# Antibody design against an NADPH-dependent FMN reductase-like domain-containing protein

The antibody Fv covered a mostly helical surface of its target, an NADPH-dependent FMN reductase-like domain-containing protein. Helices from near either end of the sequence, flanked by a strand and a loop, presented hydrophobic patches among polar and charged side chains.

Target sequence: MKVLGISGSHRRGNTDFAVKRALSFCESHGIKGEFISLSDLRIEYCDDCGGCVKGRCPKGDDVEKILNAMAEADAIIIGSPTYFACVSGKLKALLDRTLPLRRQGFKLAGKIGGAIAIGGSRNGGQEFTTMAIRNWMLVQNMVVVSDKGTAHFGGIAVGRTPEDIKNDKTGLETIDNLALTICGLLSRKR

Starting antibody: VH: QVQLVQSGAEVKKPGASVKVSCKASGYTLTKSEIHWVRQAPGQGLEWMGYIVPLYDFTKYHQNFKDRVTMTRDTSISTAYMELSRLRSDDTAVYYCARTEYIEGVVTGLEYWGQGTTVTVSS VL: DIVMSQSPSSLSASVGDRVTITCKSSQSIVDTFFGKDRLAWYQQKPGKSPKLLIYWASNLQSGVPDRFSGSGSGTDFTLTISSLQPEDFATYYCQQYKGAYTFGQGTKLEIK

Computed backbone of the complex, before any changes:
Amino acid sequence: MKVLGISGSHRRGNTDFAVKRALSFCESHGIKGEFISLSDLRIEYCDDCGGCVKGRCPKGDDVEKILNAMAEADAIIIGSPTYFACVSGKLKALLDRTLPLRRQGFKLAGKIGGAIAIGGSRNGGQEFTTMAIRNWMLVQNMVVVSDKGTAHFGGIAVGRTPEDIKNDKTGLETIDNLALTICGLLSRKR
Amino acid sequence: QVQLVQSGAEVKKPGASVKVSCKASGYTLTKSEIHWVRQAPGQGLEWMGYIVPLYDFTKYHQNFKDRVTMTRDTSISTAYMELSRLRSDDTAVYYCARTEYIEGVVTGLEYWGQGTTVTVSS
Amino acid sequence: DIVMSQSPSSLSASVGDRVTITCKSSQSIVDTFFGKDRLAWYQQKPGKSPKLLIYWASNLQSGVPDRFSGSGSGTDFTLTISSLQPEDFATYYCQQYKGAYTFGQGTKLEIK
Repeated sequence: MKVLGISGSHRRGNTDFAVKRALSFCESHGIKGEFISLSDLRIEYCDDCGGCVKGRCPKGDDVEKILNAMAEADAIIIGSPTYFACVSGKLKALLDRTLPLRRQGFKLAGKIGGAIAIGGSRNGGQEFTTMAIRNWMLVQNMVVVSDKGTAHFGGIAVGRTPEDIKNDKTGLETIDNLALTICGLLSRKR
Repeated sequence: QVQLVQSGAEVKKPGASVKVSCKASGYTLTKSEIHWVRQAPGQGLEWMGYIVPLYDFTKYHQNFKDRVTMTRDTSISTAYMELSRLRSDDTAVYYCARTEYIEGVVTGLEYWGQGTTVTVSS
Repeated sequence: DIVMSQSPSSLSASVGDRVTITCKSSQSIVDTFFGKDRLAWYQQKPGKSPKLLIYWASNLQSGVPDRFSGSGSGTDFTLTISSLQPEDFATYYCQQYKGAYTFGQGTKLEIK
């Protein structure tokens, strides 16, 4: 069983930390994890060229290896900073490029999905960011889960400067509970 | 304030089963995993497995997987370990213990129950 | 299973002595995402439950005297008691928690 964690931050910081924390929780429960930060990758916008109709996007960037990692995982955690109550632009660009996974027989169908959002303040729109992520997961026919015990619709935390998310104990608990929910479900499938 | 209180000592015959309880107080049972560790007389510590009470998820060591069942009742904050088809070499003190996490990484077995002596004799 | 080889199996020392106990894992026990060595040290007195002394190889558990320290990384680890006290007479165990949990065989510390 394997969990893929994706951070949609444009730079390394609190979102990377939050996704890694969730993955480390899963590792502590015997579930392998893989971490991908979009900040170091080339993600071109989809231009609706139609090239993926026969299987593969013609762009020569890093998206194909991310899609392969998604298809290989049993669960996917996606984290994003909250940019105007939505995901980061780079994450949106990636999500727009996931059409081949659906065209190739709904490769993500039945996989477990969970969302994490980091905002600059408490009640700062993180719920809308997790909603955008969860909506994408539903369109991919994934099984979407939340943070059992804390009920925040995923991992919801506050962080403005690098690593200051460590001071948000309430937010970190939501991330931990999301990870535990995912690991618990994956372990039952064994 | 975290406390794990186990059921009392048991004497069993070979072939029987034993069910040891571990009652948690000072924390919500569902927040962390409960491990079971045993220690035969004069011997070291032997890990048996754990349960994650939130999802009733279990992981057993291969040496016990065919004979051990770990369960919980979150309504009374209690975890259970049942060992079946007992043999004389199952004579041991059985401990429950709780993990803790910092930054998503487990910090070991922080809190331990007092132990339950199980004696298997013919 | 990751095998934990602990040395020595027993030792005798006097109050005030510095003692060291070593522990070697059969493979790396480092956490993948934050780089923590997933190694703990426990103290167990006769008739009592084990007590956590050290986690992540070198982090002192709350309430544990600072004469206890842990060091090492990867596969080679050491517990040190800098000035042995009468209450330190016990058996000491290392334990890995990366995979299926395993303990070292224990080190019995006897005080002369």

All structures and binding outcomes here were computed, and none was tested by experiment. Numbering runs sequentially along each chain. Antibody residues are marked heavy-chain or light-chain, and unmarked residues belong to the target. Each round was built on, and compared with, the best design so far, called the working design.

## Round 1

Heavy-chain Lys31→Glu / light-chain Arg38→Gly replaced residues that formed salt bridges with target Glu173 and Glu27, respectively. Predicted binding was far weaker. The antibody could no longer be placed reliably on the target. Setting a negative charge opposite Glu173 may have contributed, though neither mutation was tested alone.

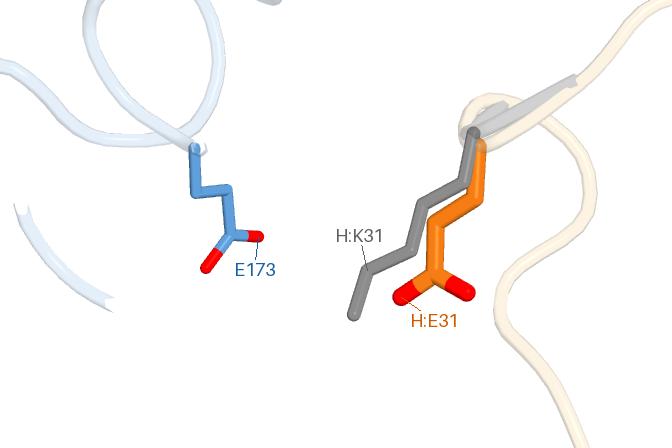
Heavy-chain Lys31→Glu near Glu173, overlaid on the earlier pose, with the old side chain gray, the new one orange and the target blue. Each close-up shows one of several predicted models, with close polar atoms joined by dashes; some don't hold up in repeat predictions, and the text doesn't count them.

## Round 2

Heavy-chain Leu54→Val / Tyr101→Val / Gly104→Trp altered a leucine lying against Lys148 and Leu180, a tyrosine against Phe25 and Ser28, and a glycine whose backbone hydrogen-bonded to Ser24. Predicted affinity decreased. The tryptophan reached Phe17, but both valines lost their predecessors' contacts, perhaps because they were too short.

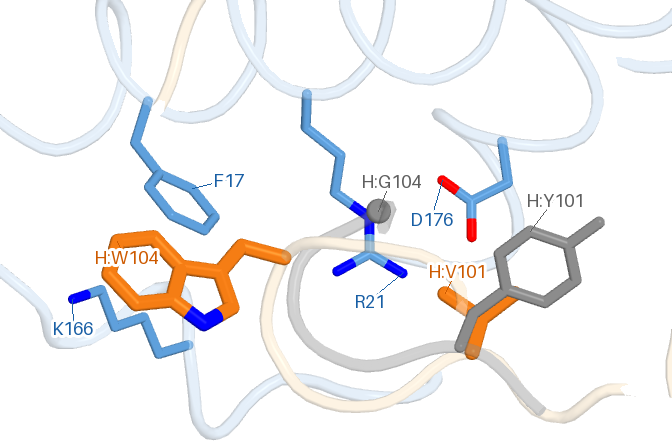
Heavy-chain Gly104→Trp / Tyr101→Val near Phe17 and Arg21, with the old antibody overlaid on the new pose.

## Round 3

In heavy-chain Tyr50→Asp / light-chain Phe34→Ile, the tyrosine had rested on His29, and the phenylalanine on Phe17, Lys20, Arg21 and Ser24. The pair weakened predicted binding. The aspartate found no stable partner and the isoleucine only grazed its patch, suggesting that smaller side chains could not fill the space the rings had occupied.

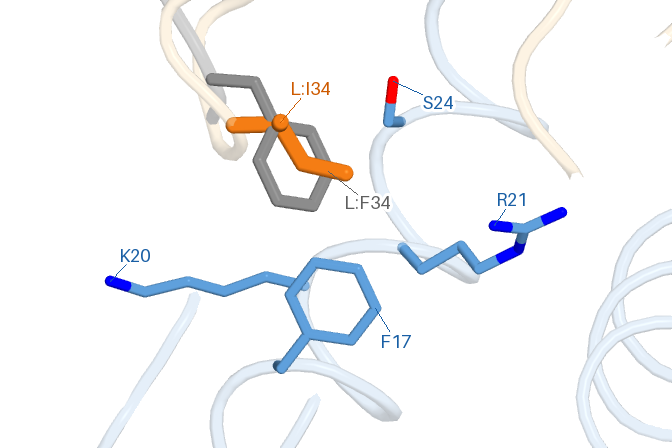
Light-chain Phe34→Ile beside Phe17, Lys20, Arg21 and Ser24.

## Round 4

Heavy-chain Tyr101→Leu / light-chain Thr32→Ile changed the tyrosine on Phe25 and Ser28 and a threonine hydrogen-bonded to Glu27 through both backbone and side chain. Predicted affinity fell sharply. The leucine kept Phe25, but the isoleucine hardly met Glu27, and light-chain Arg38 lost its salt bridge. Stripping Glu27 of polar partners was a plausible cause, although the mutations were not separated.

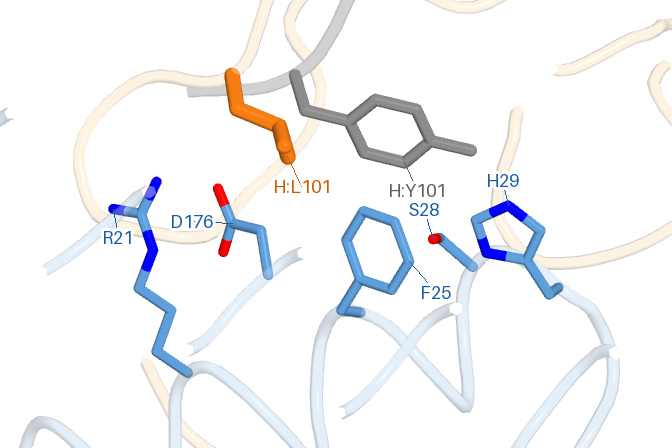
Heavy-chain Tyr101→Leu near Phe25, Ser28 and His29.

## Round 5

Light-chain Arg38→Leu replaced the arginine that paired with Glu27 and leaned on Ser28. Predicted binding was essentially unchanged, and the mutation was not kept. The leucine made no lasting contact, while heavy-chain Glu103 met Lys166 and light-chain Phe33 met Lys20. The salt bridge seemed dispensable, or these gains offset its loss.

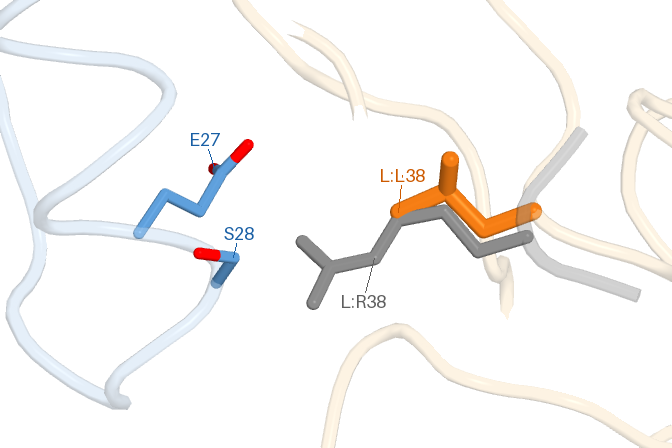
Light-chain Arg38→Leu beside Glu27 and Ser28.

## Round 6

Heavy-chain Tyr55→Asn / Tyr101→Met removed one ring from Lys148, Leu180 and Thr181 and another from Phe25 and Ser28. Predicted affinity held about level, so the working design stayed. The asparagine retained Leu180 and a backbone hydrogen bond to Arg188, and the methionine retained Phe25. Neither ring appeared essential.

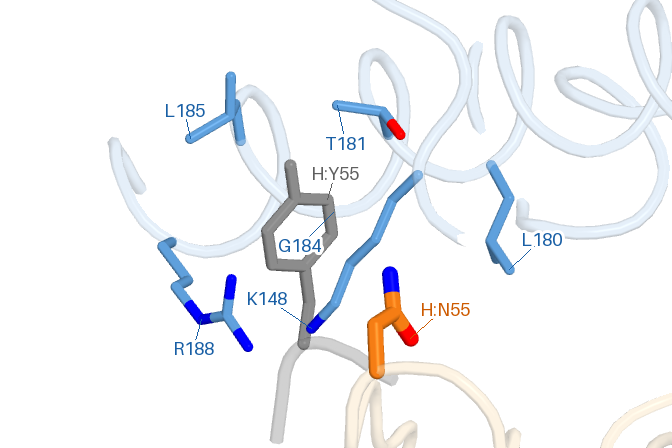
Heavy-chain Tyr55→Asn near Lys148, Leu180 and Arg188.

## Round 7

The mutations were heavy-chain Val52→Gln / Gly104→Phe and light-chain Phe33→His. The valine had touched Leu180, the glycine had bonded to Ser24, and the phenylalanine had spanned Leu23, Ser24, Glu27, Gly33 and Phe35. Much weaker predicted binding followed. The glutamine kept Leu180, the new phenylalanine reached Phe17 and Lys166, and the histidine bonded to Glu27 but lost Phe35. Polar groups on hydrophobic patches, or bulk in place of glycine, may have been costly.

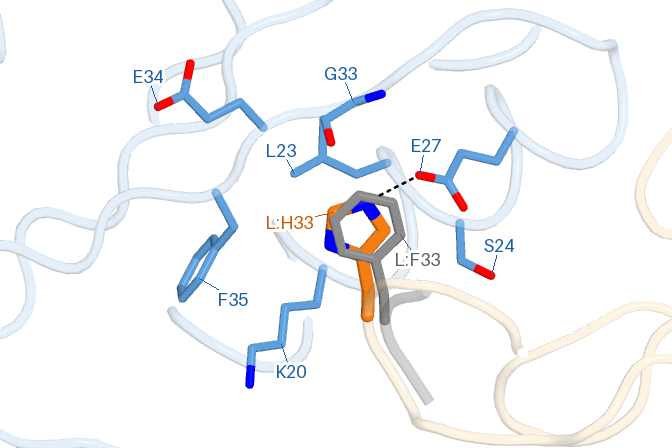
Light-chain Phe33→His near Leu23, Glu27 and Phe35.

## Round 8

Heavy-chain Leu54→Trp / Tyr55→Val / Phe57→Asn reworked CDR-H2 where it met Lys148, Leu180, Thr181, Ser187 and Arg188. Predicted affinity barely moved, and the set was not adopted. The tryptophan hydrogen-bonded to the backbone of Lys148 and Gly149, the asparagine bonded to that of Leu180, and the valine touched Lys148 and Leu180. These gains may have balanced lost bonds to Arg188 and Ser24.

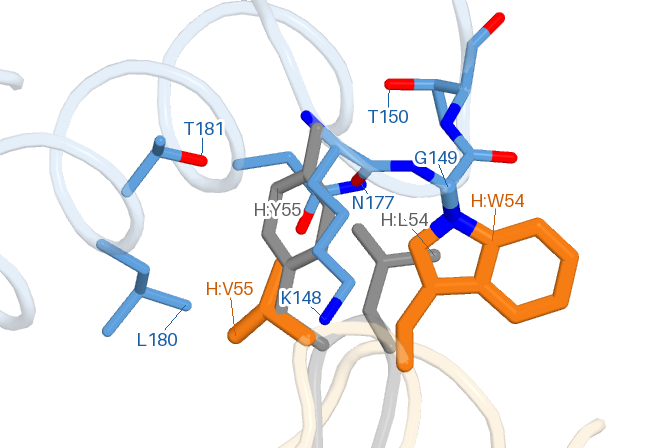
Heavy-chain Tyr55→Val / Leu54→Trp near Lys148, Gly149 and Leu180, with the old antibody overlaid on the new pose.

## Round 9

Heavy-chain Glu33→His replaced a hydrogen-bond partner of His29, while light-chain Thr32→Tyr / Arg38→Leu replaced partners of Glu27. Predicted affinity decreased steeply. No dependable model of the complex emerged. Since the leucine alone had been neutral, suspicion fell on the other mutations or on the combination.

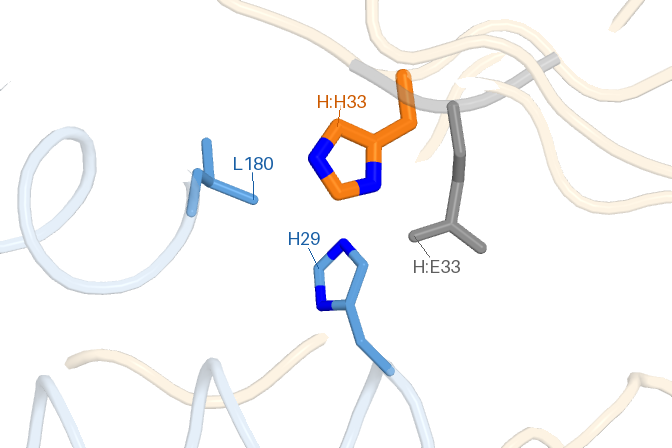
Heavy-chain Glu33→His with His29 and Leu180.

## Round 10

Heavy-chain Leu54→Phe / Tyr55→Arg changed residues covering Lys148 and Leu180, and light-chain Arg38→Glu reversed the charge facing Glu27. Binding was predicted to be weaker. The phenylalanine shifted to Gly149, Thr150 and Asn177, the arginine bonded to the Lys148 backbone, and the glutamate merely brushed Ser28. Like charges near Lys148 and Glu27 possibly outweighed the new contacts.

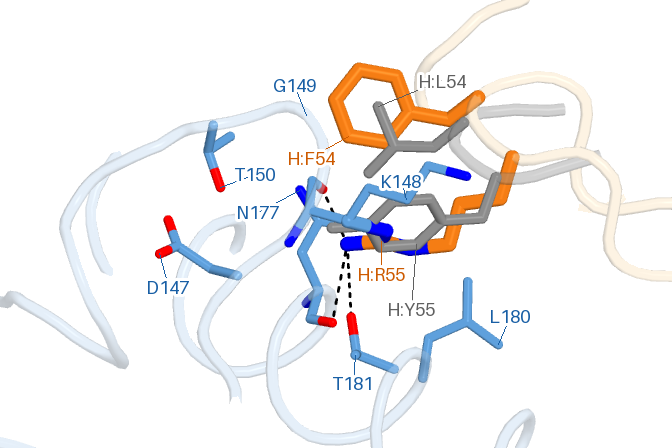
Heavy-chain Tyr55→Arg / Leu54→Phe near Lys148, Asn177 and Leu180, with the old antibody overlaid on the new pose.

## Round 11

Light-chain Asp31→Gln replaced an aspartate that hydrogen-bonded to Ser24 and sat close to Glu27. Predicted affinity increased, and this became the working design. The glutamine bonded to both Ser24 and Glu27, while the backbone bond of heavy-chain Gly104 moved from Ser24 to Ser28. The neutral amide probably helped by turning charge repulsion into a hydrogen bond.

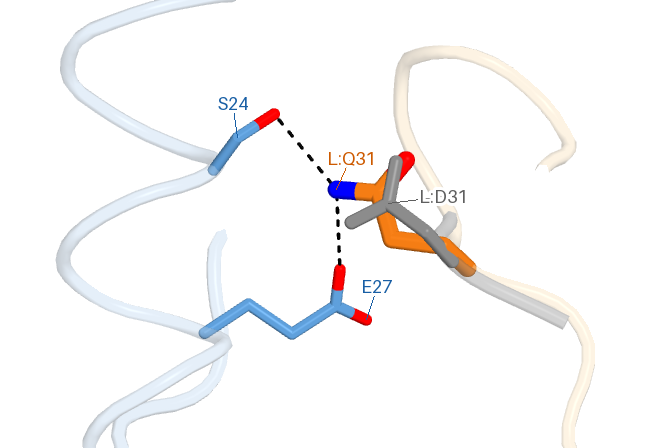
Light-chain Asp31→Gln beside Ser24 and Glu27.

## Round 12

Heavy-chain Val52→Tyr / Tyr55→Thr changed a valine now only skimming His29 and a tyrosine that covered Lys148 and Leu180 and bonded to Asn177 and Thr181. Predicted binding became far weaker. The new tyrosine met Leu180, the threonine touched Gly184 and bonded to Arg188 through its backbone, and heavy-chain Gly104 lost its Ser28 bond. A large ring replacing valine may have displaced the loop, but its effect was not isolated.

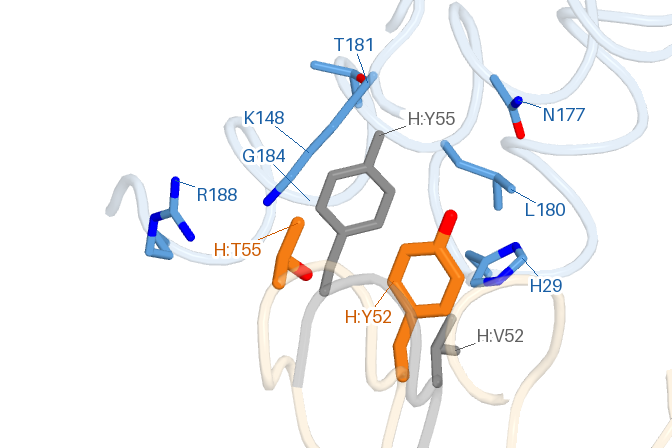
Heavy-chain Tyr55→Thr / Val52→Tyr near His29, Leu180 and Gly184.

## Round 13

Heavy-chain Tyr55→Val / Val106→Pro changed that same tyrosine on Lys148 and Leu180, plus a CDR-H3 valine that scarcely reached Ser28. Predicted binding was stronger, and both were carried forward. The new valine lay on Leu180 with a backbone bond to Arg188, and the proline settled against Ser28. Heavy-chain Lys31 also gained a salt bridge to Asp176. Proline may have steadied its loop, though either mutation could have supplied the benefit.

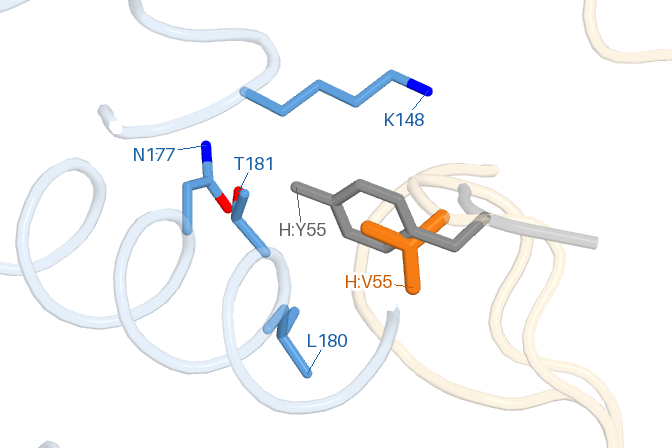
Heavy-chain Tyr55→Val near Lys148, Asn177, Leu180 and Thr181.

## Round 14

Heavy-chain Glu100→Asp shortened a residue with no persistent target contact. Predicted affinity stayed about the same, and the glutamate was retained. The aspartate was equally unengaged, which probably explained the result. Heavy-chain Lys31 lost its Asp176 bridge, while heavy-chain Tyr101 gained a bond to Ser28.

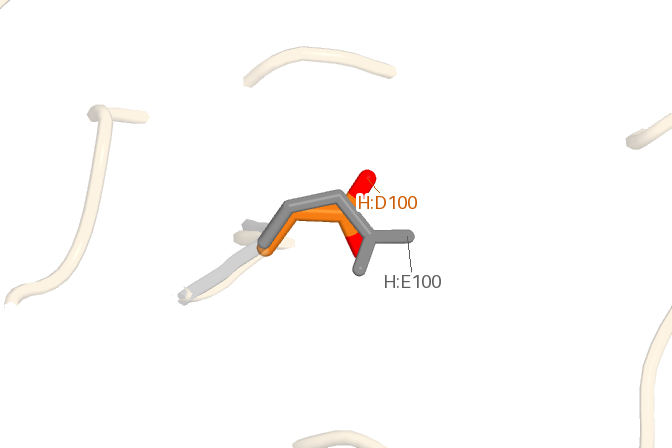
Heavy-chain Glu100→Asp, with no target residue near enough to draw.

## Round 15

Heavy-chain Gly104→Ser / light-chain Arg38→His replaced a glycine lightly touching Arg21, Ser24, Phe25 and Ser28, and the arginine paired with Glu27. Predicted affinity decreased. The serine bonded to Arg21, the histidine found no steady partner, and heavy-chain Glu103 lost Phe17 and its Lys166 salt bridge. As the arginine had been replaceable earlier, a disturbed CDR-H3 was a possible explanation.

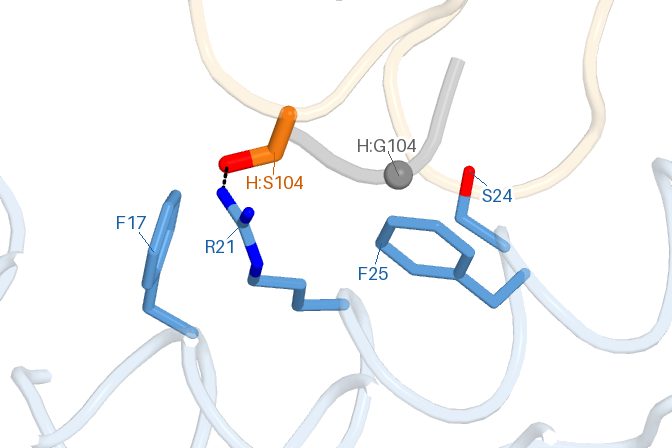
Heavy-chain Gly104→Ser near Phe17, Arg21, Ser24 and Phe25.

## Round 16

Heavy-chain Phe57→Leu / Glu103→Asp came with light-chain Asp37→Glu. The phenylalanine had touched His29 and Ser187, the glutamate had touched Phe17 and paired with Lys166, and the light-chain aspartate had no stable contact. Predicted binding strengthened, and all three entered the working design. The leucine kept His29, heavy-chain Asp103 kept Phe17 but switched its salt bridge to Arg21, and light-chain Glu37 stayed unengaged. The shorter acid may have suited Arg21, although credit could not be apportioned.

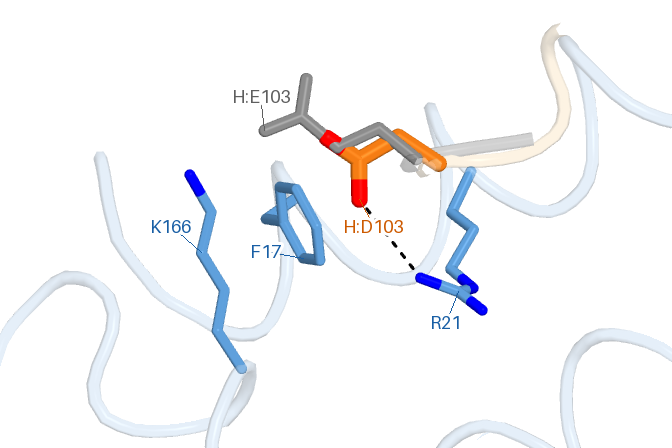
Heavy-chain Glu103→Asp with Phe17, Arg21 and Lys166.

## Round 17

Heavy-chain Leu54→Tyr / Val55→Glu / Val105→Leu changed a leucine on Lys148, Asn177 and Leu180, a valine on Leu180, and a valine grazing Ser24 and Ser28. The result was weaker predicted binding. The glutamate formed salt bridges with Lys148 and Arg188, the tyrosine bonded to the Lys148 and Gly149 backbone, and the leucine brushed Ser24. However, heavy-chain Tyr101 lost His29 and heavy-chain Asp103 lost Phe17, which perhaps outweighed those gains.

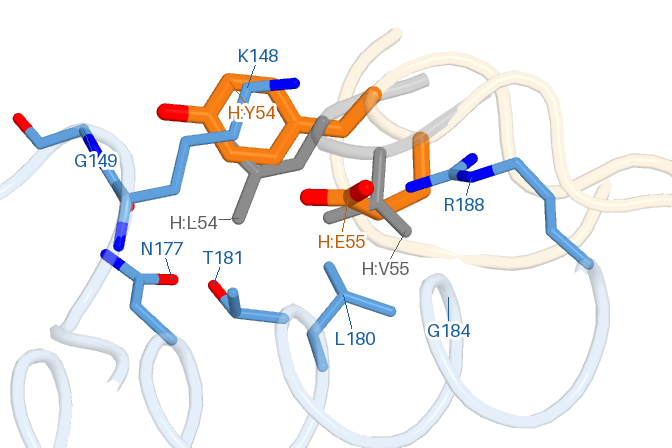
Heavy-chain Val55→Glu / Leu54→Tyr near Lys148, Gly149, Leu180 and Arg188.

## The final design

The best design came from round 16, with far stronger predicted binding than the start. It carried heavy-chain Tyr55→Val / Phe57→Leu / Glu103→Asp / Val106→Pro and light-chain Asp31→Gln / Asp37→Glu.

Final antibody: VH: QVQLVQSGAEVKKPGASVKVSCKASGYTLTKSEIHWVRQAPGQGLEWMGYIVPLVDLTKYHQNFKDRVTMTRDTSISTAYMELSRLRSDDTAVYYCARTEYIDGVPTGLEYWGQGTTVTVSS VL: DIVMSQSPSSLSASVGDRVTITCKSSQSIVQTFFGKERLAWYQQKPGKSPKLLIYWASNLQSGVPDRFSGSGSGTDFTLTISSLQPEDFATYYCQQYKGAYTFGQGTKLEIK

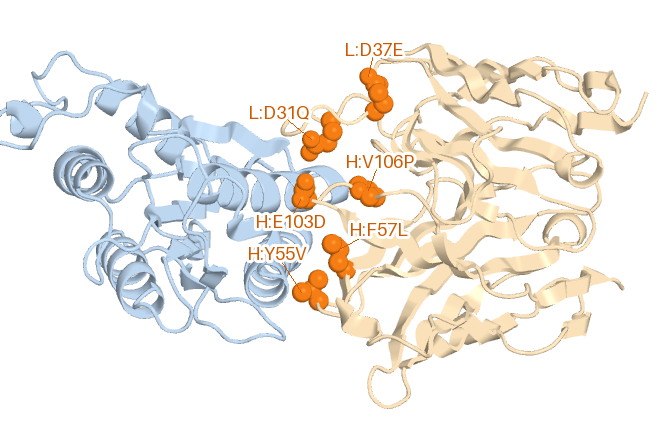
The final complex, with the target pale blue, the antibody pale orange and the changed side chains as orange spheres.

## What the predictions favored

In CDR-L1, the predictions favored neutral hydrogen-bond donors facing Glu27, namely light-chain Gln31 and light-chain Thr32. Beside them, the rings of light-chain Phe33 and light-chain Phe34 covered the helix and neighboring strand. Only the glutamine's benefit was shown in isolation.

In CDR-H3, they favored a sizeable hydrophobic side chain at heavy-chain 101 against Phe25, a short acid at heavy-chain 103 near Arg21, and heavy-chain Gly104 and heavy-chain Pro106 at Ser28. Around Leu180, aliphatic residues at heavy-chain 52, 54 and 55 served well, with some latitude at the last two. Heavy-chain Lys31 paired with Glu173, while heavy-chain positions 33, 50 and 57 surrounded His29 with an acid, a ring and a leucine.

The predictions argued against acids facing Glu27 or Glu173, and against combinations that enlarged heavy-chain Val52 or heavy-chain Gly104, or removed the CDR-L1 threonine or rings. New salt bridges did not ensure higher predicted affinity when packing elsewhere was lost.